The target, a DUF4019 domain-containing protein from Vibrio (possibly a single domain of it): MLNEQTATRLDVQQNDSLQWLKIVDLQHYQQSWEKASDYFQSQISQSDWVDAVSAVRSSIGELVSRDITMSKPVTPLSDAPEGEYNQCQYKSTFSQGEFIETVTLLKENGDWKVVGYFVK

The starting binder, a nanobody: QVQLQESGGGLVQPGGSLRLSCAASGSTISDNQVGWYRQAPGKQREPVAISFTEDKTAYAEPVKGRFTISRDNAQNKVYLQMNSLKPEDTAVYYCWLLGSEPSRLSWGQGTQVTVSS

Backbone model:
């Protein structure tokens, strides 16, 4: 049924987002770049990514809990490749406070891959 | 293209104060994480302060209680108020901006801060 197919596709996107976030949670930042989309890799070097994400994550401390609050298709910025994009948001508690985590995914060659990660 | 321009560096005596400013163009700071890094001679670049929102900030341990990051979203500027300066604070200070869609990191050209008697 359409609801079951839709829920299954959304579950896959949420799983891909969470799997990638687990790499970040383990502080395997080089690996998080390697597992991201080709588009992501073209827009930020591995060394710049490691510097940026480690600064962000070290400043907010260790993850305590993470609860998904949104998962929906989004329209990319005008300079982004055409394709299917999805955005997952989480309300997350770290040792230094509560933050909103946003993971943006692009469907590349049939697989959902990260193109952006944002904490506020 | 995002451009970041720092200003406000200079020579100051220990115990003095400086206020760094960073003007951004090509993107709005309200939609992005912004902050300051510094690099002392012969050392690796290190984070100093991060602003997630006007009210949500983080600081490196050596500067806590002495430095304050702030932002003016309307003027698209980021500031670093540096009080009780020490010789160890001598470095080039860089403004940075991390975009979210896609993740893109932009750096300024840097501004020199020298703390010596």
């Amino acid at each position: 049924m359409l609801n079951e197919q839709t829920a299954t596709r959304l579950d896959v996107q949420q799983n891909d987002s969470l799997q990638w976030l687990k790499i970040v949670d383990l502080q395997h930042y080089q690996q998080s770049w390697e597992k991201a989309s080709d588009y992501f890799q073209s827009q930020i070097s591995q060394s710049d990514w490691v510097d940026a994400v480690s600064a962000v994550r070290s400043s907010i401390g260790e993850l305590v809990s993470r609860d998904i609050t949104m998962s929906k298709p989004v329209t990319p910025l005008s300079d982004a490749p055409e394709g299917e994009y999805n955005q997952c948001q989480y309300k997350s508690t770290f040792s230094q406070g509560e933050f909103i985590e946003t993971v943006t995914l692009l469907k590349e060659n049939g697989d959902w891959k990260v193109v952006g990660y944002f904490v506020k | 293209q995002v451009q970041l321009q720092e200003s406000g560096g200079g020579l100051v005596q220990p115990g003095g104060s400086l206020r760094l400013s960073c003007a951004a163009s090509g993107s709005t700071i309200s939609d992005n994480q912004v902050g300051w890094y510094r690099q002392a001679p012969g050392k690796q670049r290190e984070p100093v302060a991060i602003s997630f929102t006007e009210d949500k900030t983080a600081y490196a341990e050596p500067v806590k209680g002495r430095f304050t990051i702030s932002r003016d979203n309307a003027q698209n500027k980021v500031y670093l108020q540096m009080n009780s300066l020490k010789p160890e604070d001598t470095a080039v200070y860089y403004c940075w901006l991390l975009g979210s869609e896609p993740s893109r990191l932009s750096w300024g050209q840097g501004t020199q801060v020298t703390v010596s008697s």

The site combines a helical face of the target, including Phe40, Trp49, Ala52, Ala55 and Val56, with strands bearing Phe99 and Val115 to Lys120, and a loop carrying Leu77 and Asp79. The nanobody meets it with all three CDR loops and part of its framework. Numbering is sequential along each chain, rather than by an antibody scheme.

All structures and binding outcomes here are computed predictions, not measurements. Each candidate makes replacements in the current lead, initially the starting nanobody, and is compared with it.

## Asp31→Glu and Ser103→Asn

In CDR1, Asp31 only grazes target Phe118. In CDR3, Ser103 rests against target Phe40 and Trp49 and hydrogen-bonds to the backbone of Val115 and Tyr117.

Binding-wise, the variant is predicted to be essentially unchanged, so the lead stays. Glu31 remains peripheral, and Asn103 keeps the serine's contacts except the Val115 bond. Both replacements are probably conservative enough to be tolerated.

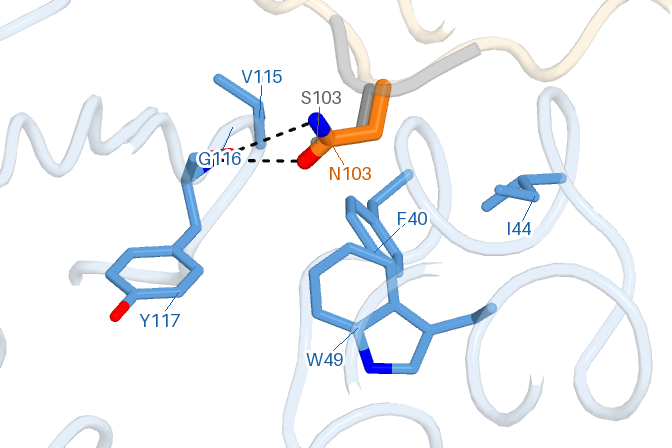
Ser103→Asn near target Phe40, Trp49 and Tyr117, with the old side chain gray, the new one orange and target residues blue. In every panel, a dashed line is a polar contact in that particular model; the text goes by what most predictions agree on, which may be fewer bonds.

## Gln33→Leu and Ala58→Gly

Gln33 in CDR1 lies against target Phe118 and hydrogen-bonds to the Val119 backbone. Ala58 in CDR2 touches target Ser59.

For this binder, the pair is predicted to help binding, and the candidate becomes the current lead. Leu33 brushes target Val56 and Val119, Gly58 scarcely reaches Ser59, and the binder's framework Trp107 gains a hydrogen bond to target Asp48. With both direct contacts lighter, the nanobody may simply seat better; neither replacement can be credited alone.

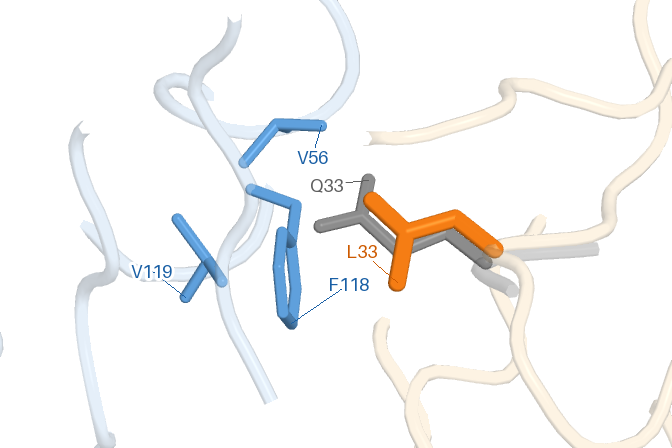
Gln33→Leu beside target Val56, Phe118 and Val119.

## Leu33→Val

Leu33, in light contact with target Val56 and Val119, is shortened by one carbon.

The change keeps the binder's predicted grip about as it was, and leucine stays. Val33 leans on target Phe118 instead, suggesting that either modest aliphatic side chain suits this greasy patch.

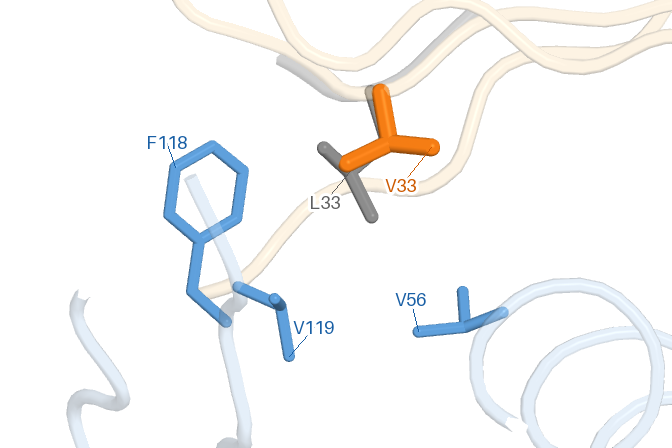
Leu33→Val with target Val56, Phe118 and Val119.

## Ile50→Val, Phe52→Arg and Ser103→Ile

In CDR2, Ile50 contacts target Ala55 and Val56, while Phe52 nestles among Val56, Ile60, Phe99 and Val119. Ser103 sits by target Phe40 and Trp49.

For this variant, predicted affinity relative to the current lead falls sharply. No reliable bound arrangement emerges, so there are no new contacts to read. Putting arginine's charge in a hydrophobic pocket is a plausible cause, though the other replacements may contribute.

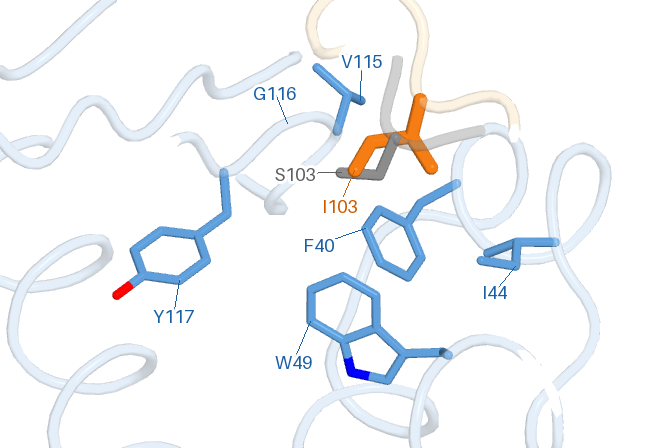
Ser103→Ile near target Phe40, Ile44 and Trp49.

## Leu98→Tyr, Ser100→Asn and Pro102→Phe

All three positions lie in CDR3. Leu98 touches target Ala52, Ser100 meets Phe118, and Pro102 lies against Tyr39 and Gln43.

It seems from the prediction that this trio favors binding, and it is carried into the lead. Tyr98 spans target Trp49, Ala52 and Phe118 and hydrogen-bonds to the Tyr117 backbone. Asn100 stays on Phe118, while Phe102 reaches target Tyr39, Pro76, Ala80, Tyr85 and Val115. The binder's Glu101 shifts from target Gln87 and Thr104 to Pro76 and Leu77. The two new rings probably fill space that the smaller residues leave open.

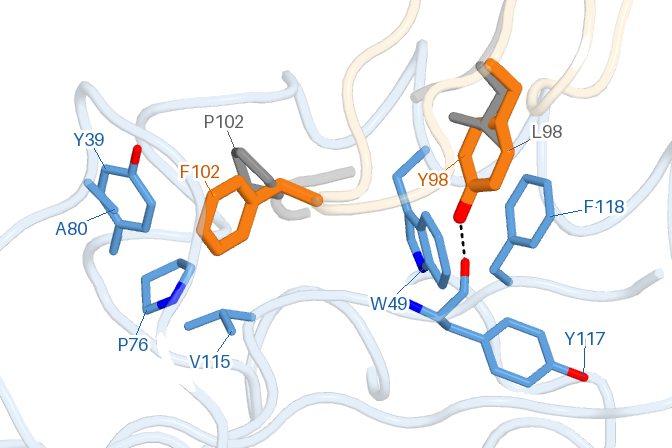
Pro102→Phe and Leu98→Tyr among target Tyr39, Trp49, Pro76, Tyr117 and Phe118.

## Asp31→Gly

Asp31, still at the fringe of target Phe118, loses its side chain.

For Asp31→Gly, the model expects binding to hold, and the lead is unchanged. Glycine makes equally faint contact. Since glutamate is tolerated too, this position likely contributes little.

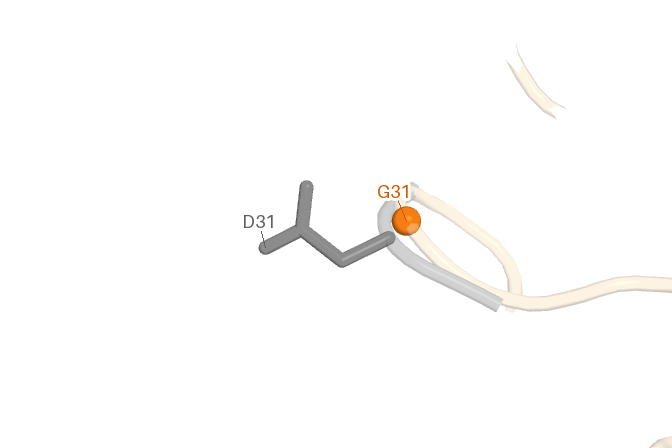
Asp31→Gly, with no target residue near enough to be drawn.

## Leu33→Arg and Glu101→Thr

In the current lead, Leu33 rests on target Phe118. Glu101 lies along target Pro76 and Leu77 and hydrogen-bonds to the Leu77 backbone.

Binding-wise, the variant is predicted to be severely impaired. Arg33 contacts target Val56 and Phe118, while Thr101 leaves the loop and makes a backbone hydrogen bond to target Thr104. A charge on a nonpolar patch and the lost loop contact could each be costly.

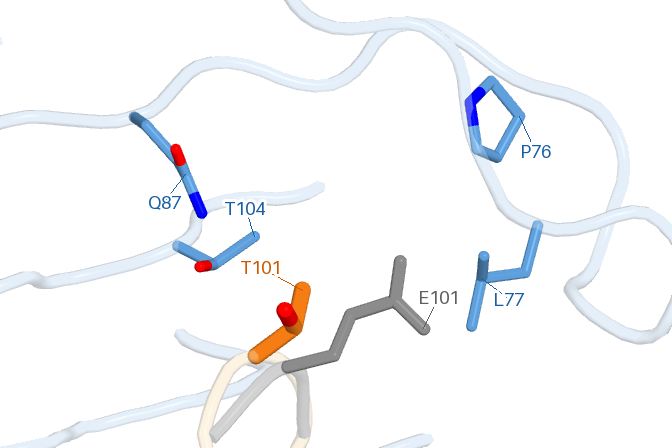
Glu101→Thr near target Pro76, Leu77 and Thr104.

## Lys56→Trp, Glu101→Tyr and Ser103→Leu

Lys56 in CDR2 lies on target Phe99 and hydrogen-bonds to the Glu98 backbone. Glu101 holds target Pro76 and Leu77, and Ser103 bonds to the Tyr117 backbone.

For this binder, the combination is expected to hinder binding greatly. Trp56 keeps target Phe99, Tyr101 moves to Gln87, and Leu103 meets Phe40, Ile44 and Trp49. All three positions lose their hydrogen bonds, and the added bulk apparently does not compensate.

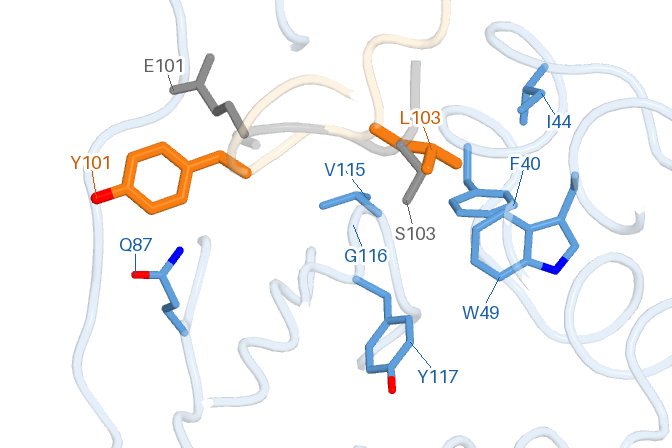
Glu101→Tyr and Ser103→Leu with target Phe40, Ile44, Trp49 and Gln87.

## Ser103→Asp

Ser103, tucked against target Phe40 and Trp49 and bonded to the Tyr117 backbone, takes on a negative charge.

The binder's modelled grip is thereby loosened. Asp103 gives up those contacts and ends up near target Asp79, while the binder's Glu101 loses its bond to target Leu77. Because similarly sized asparagine is tolerated in an earlier lead, charge is the likely problem.

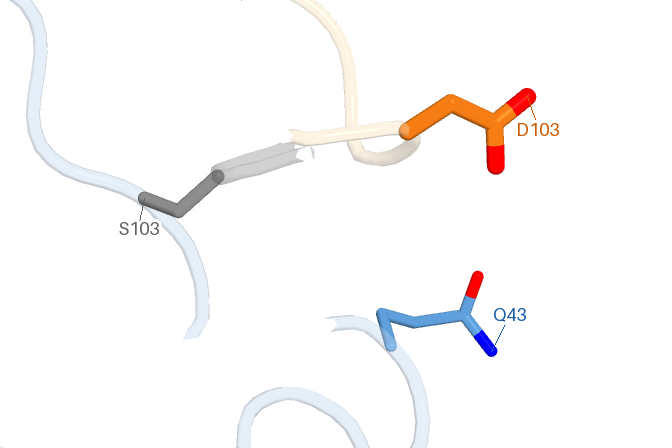
Ser103→Asp near target Gln43, with the old binder overlaid on the new pose.

## Tyr98→Ile

Tyr98 bridges target Trp49, Ala52 and Phe118 and bonds to the Tyr117 backbone.

For the Tyr98→Ile variant, computed affinity drops far below that of the current lead. Isoleucine only skims target Ala52 and Phe118 and cannot form the side-chain hydrogen bond. This suggests that tyrosine's reach and hydroxyl account for part of the earlier CDR3 gain.

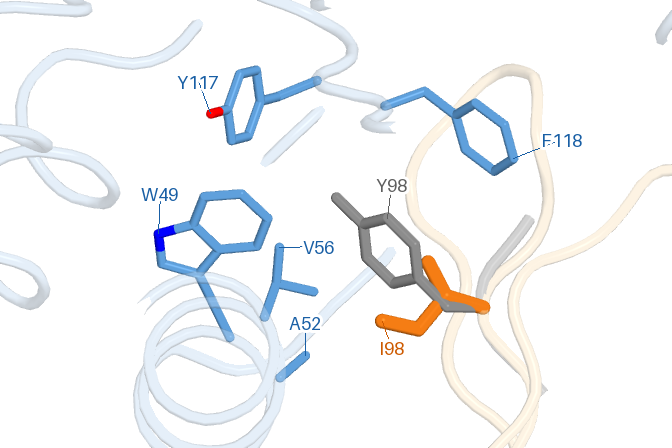
Tyr98→Ile among target Trp49, Ala52, Tyr117 and Phe118.

## Phe52→Ile, Glu101→Asp and Ser103→Val

Phe52 occupies the pocket lined by target Val56, Ile60, Phe99 and Val119. Glu101 reaches target Pro76 and Leu77, and Ser103 bonds to Tyr117.

In the model, this set appears highly unfavorable to binding. Ile52 touches only target Phe99 and Lys120, and the shorter Asp101 finds no stable partner. Val103 contacts target Phe40, Ile44 and Trp49, trading the Tyr117 bond for a backbone bond to Val115. An underfilled pocket and a released loop may both matter.

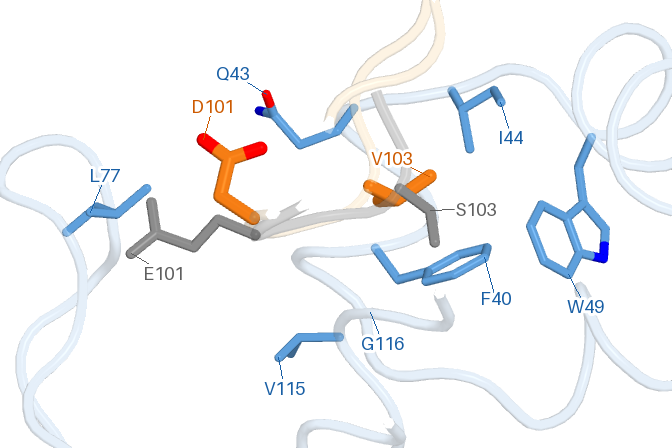
Ser103→Val and Glu101→Asp near target Phe40, Ile44, Trp49 and Leu77.

## Leu33→Phe, Arg104→Leu and Leu105→Ile

Leu33 touches target Phe118. In CDR3, Arg104 hydrogen-bonds to target Tyr39 and Gln43, and Leu105 lies against Ile44, Asp48 and Ala52.

For these replacements, the model expects binding to fall steeply, and it cannot place the nanobody with confidence. Leucine cannot make arginine's side-chain hydrogen bonds, which offers one explanation, but the three effects cannot be separated.

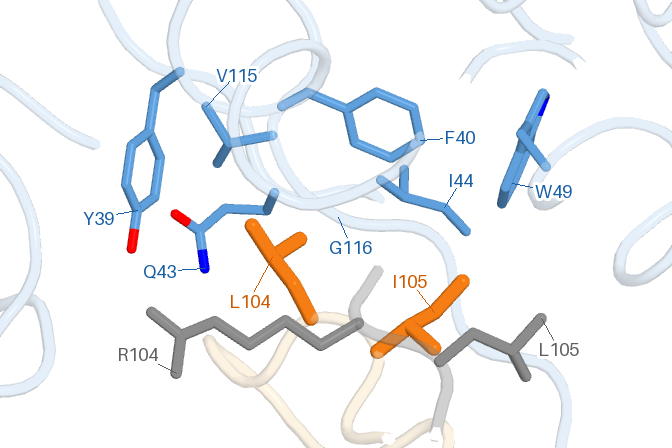
Arg104→Leu and Leu105→Ile beside target Tyr39, Gln43, Ile44 and Trp49.

## Leu33→Tyr

Leu33, resting on target Phe118, gives way to a larger aromatic residue.

Binding-wise, the variant is predicted to be impaired. Tyr33 adds contact with target Val56 and a hydrogen bond to the Val119 backbone, but the binder's framework Tyr37 and Arg45 both lose their bonds to target Asp51. The ring may tilt the nanobody, so that a local gain costs more elsewhere.

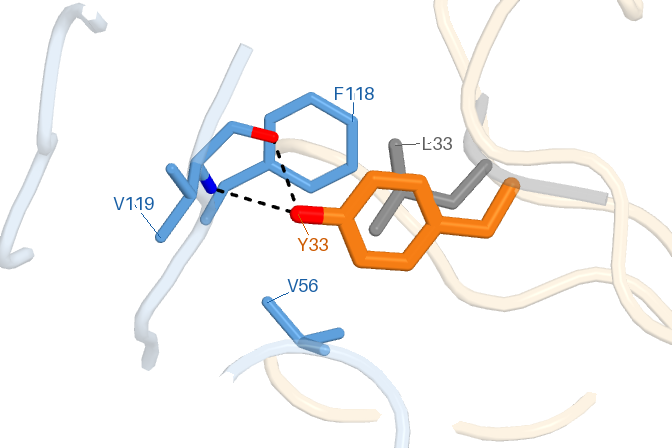
Leu33→Tyr with target Val56, Phe118 and Val119.

## Phe52→Met and Leu105→Lys

Phe52 sits in the target pocket between Val56 and Val119, and Leu105 covers target Ile44, Asp48 and Ala52.

For this binder, the pair is predicted to hinder binding severely, leaving no dependable model of the complex. Flexible methionine may fill the pocket poorly, and lysine brings charge to a partly nonpolar surface, despite the nearby Asp48. Either could be responsible.

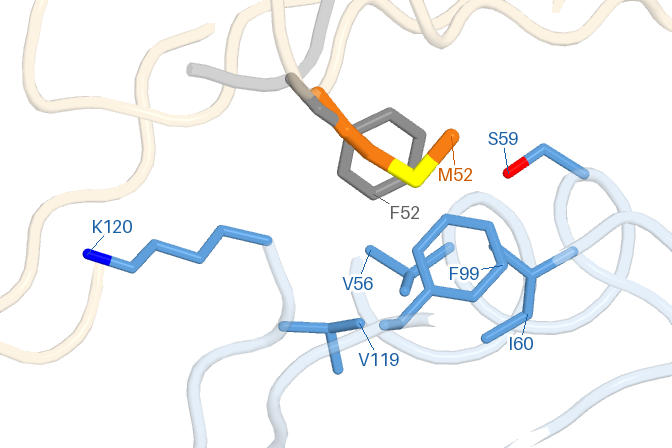
Phe52→Met among target Val56, Ile60, Phe99 and Val119.

## Asn32→Glu, Leu33→Phe and Gly99→Asp

Asn32 in CDR1 and Gly99 in CDR3 lie at the edge of target Phe118, which Leu33 contacts directly.

These replacements greatly loosen the binder's predicted grip, and its placement becomes uncertain. Two acids and an extra ring around one hydrophobic side chain are plausibly a poor match, and losing glycine may also strain CDR3.

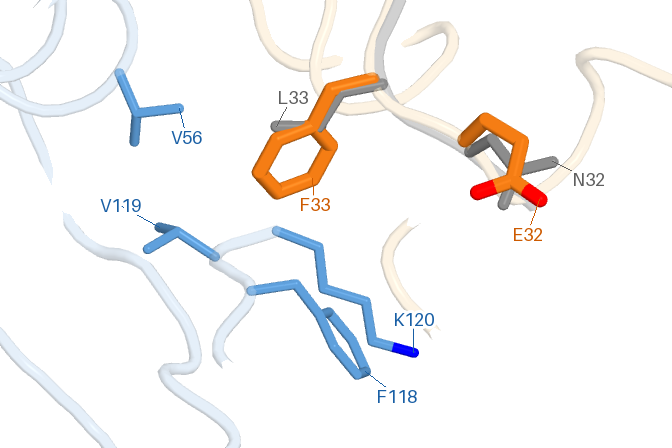
Leu33→Phe and Asn32→Glu near target Val56, Phe118 and Lys120.

## Phe52→Trp

Phe52, in contact with target Val56, Ile60, Phe99 and Val119, is exchanged for a bigger ring system.

For the Phe52→Trp variant, expected affinity falls far below the current lead's. Tryptophan touches target Ser59, Ile60, Phe99 and Lys120 and bonds to the Val119 backbone, but leaves Val56. The binder's Ser103 also loses target Trp49. The indole is probably too large to sit as phenylalanine does.

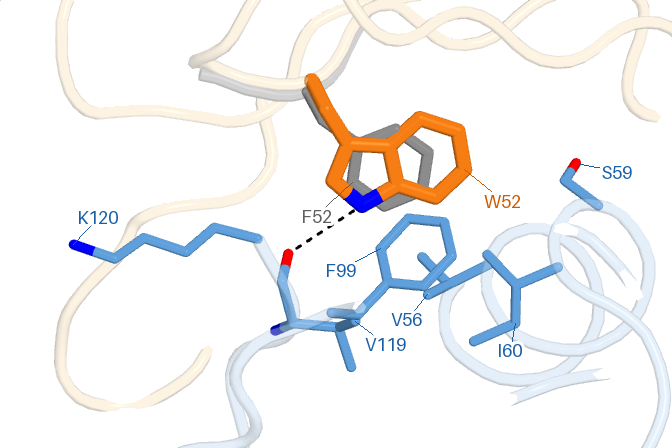
Phe52→Trp with target Val56, Ser59, Ile60, Phe99 and Val119.

## Phe102→Lys

Phe102 makes broad contact with target Tyr39, Pro76, Ala80, Tyr85 and Val115.

It seems that lysine here is favorable to predicted binding, and this candidate becomes the current lead. Lys102 lies along target Leu77 and forms a salt bridge with Asp79. The binder's Trp96 and Trp107 also gain contact with target Ala55 and Asp51, respectively, though a few other contacts lapse. Complementing the acidic loop is apparently worth more than the ring's packing.

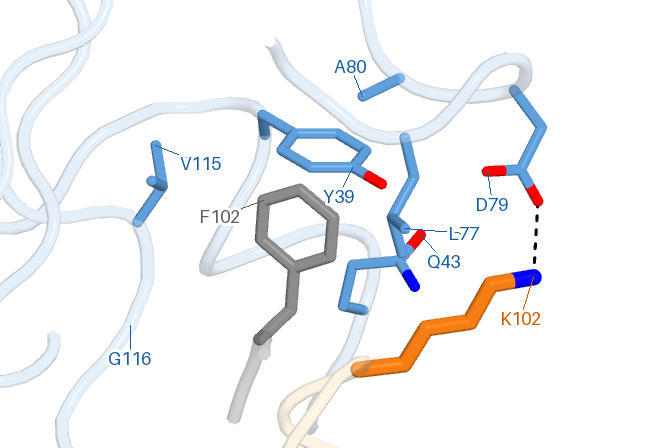
Phe102→Lys near target Tyr39, Leu77 and Asp79.

## Phe52→His

Phe52, still among target Val56, Ile60, Phe99 and Val119, is replaced by a smaller, polar ring.

For Phe52→His, the model expects binding to fall sharply. Histidine hydrogen-bonds to target Ser59 but keeps only Phe99 of the original partners. Taken with tryptophan, this suggests that the pocket selects for both size and nonpolar character.

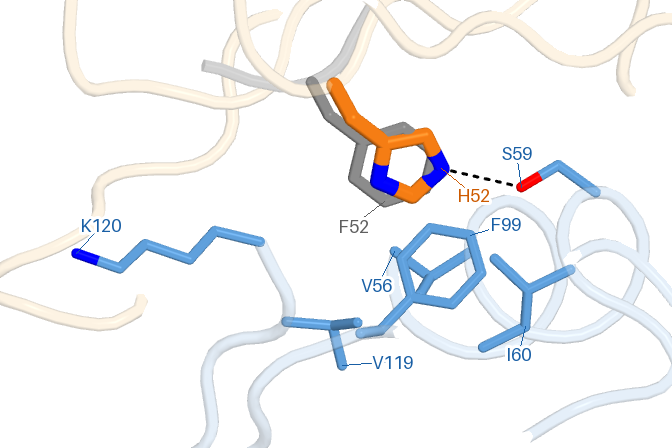
Phe52→His among target Val56, Ser59, Ile60 and Phe99.

## Tyr98→Phe and Lys102→Gly

Tyr98 contacts target Ala52 and Phe118 and bonds to the Tyr117 backbone. Lys102 pairs with target Asp79.

Binding-wise, the variant is modelled as impaired, and the lead stands. Phe98 packs against target Trp49, Ala52 and Phe118 without the hydrogen bond, while Gly102 merely brushes Gln43 and Leu77. Losing the hydroxyl, the salt bridge or both probably explains the decline.

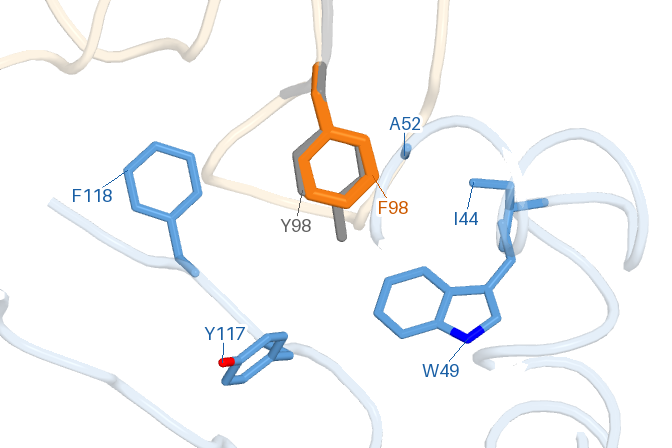
Tyr98→Phe beside target Trp49, Ala52, Tyr117 and Phe118.

## What the target asks of a binder

The best design carries Gln33→Leu, Ala58→Gly, Leu98→Tyr, Ser100→Asn and Pro102→Lys. It is predicted to bind far better than the starting nanobody, with a confidently modelled interface.

Its sequence: QVQLQESGGGLVQPGGSLRLSCAASGSTISDNLVGWYRQAPGKQREPVAISFTEDKTGYAEPVKGRFTISRDNAQNKVYLQMNSLKPEDTAVYYCWLYGNEKSRLSWGQGTQVTVSS

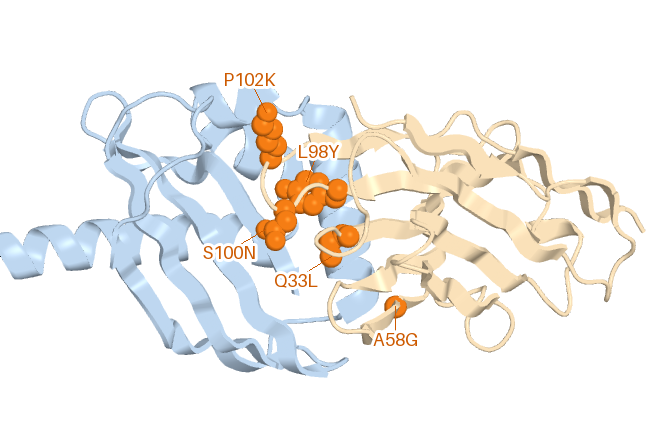
The whole final complex, with the target pale blue, the binder pale orange and side chains that differ from the start as orange spheres.

The predictions favor two aromatic anchors on the binder: Phe52 in the pocket of target Val56, Ile60, Phe99 and Val119, and Tyr98 against target Ala52 and Phe118, bonded to the Tyr117 backbone. They also favor lysine at binder position 102 facing target Asp79, a modest aliphatic residue at 33, and a small, neutral, polar one at 103. The framework contacts with target Asp48 and Asp51 look worth preserving. So do the binder's Lys56, Glu101, Arg104 and Leu105, though these are only ever replaced alongside other residues. Binder position 31 appears permissive.

The predictions disfavor larger or more polar rings at binder position 52, a branched aliphatic residue at 98, bulk at 33 and negative charge at 103. On this target, a new hydrogen bond does not appear to repay disturbed packing or lost contacts elsewhere.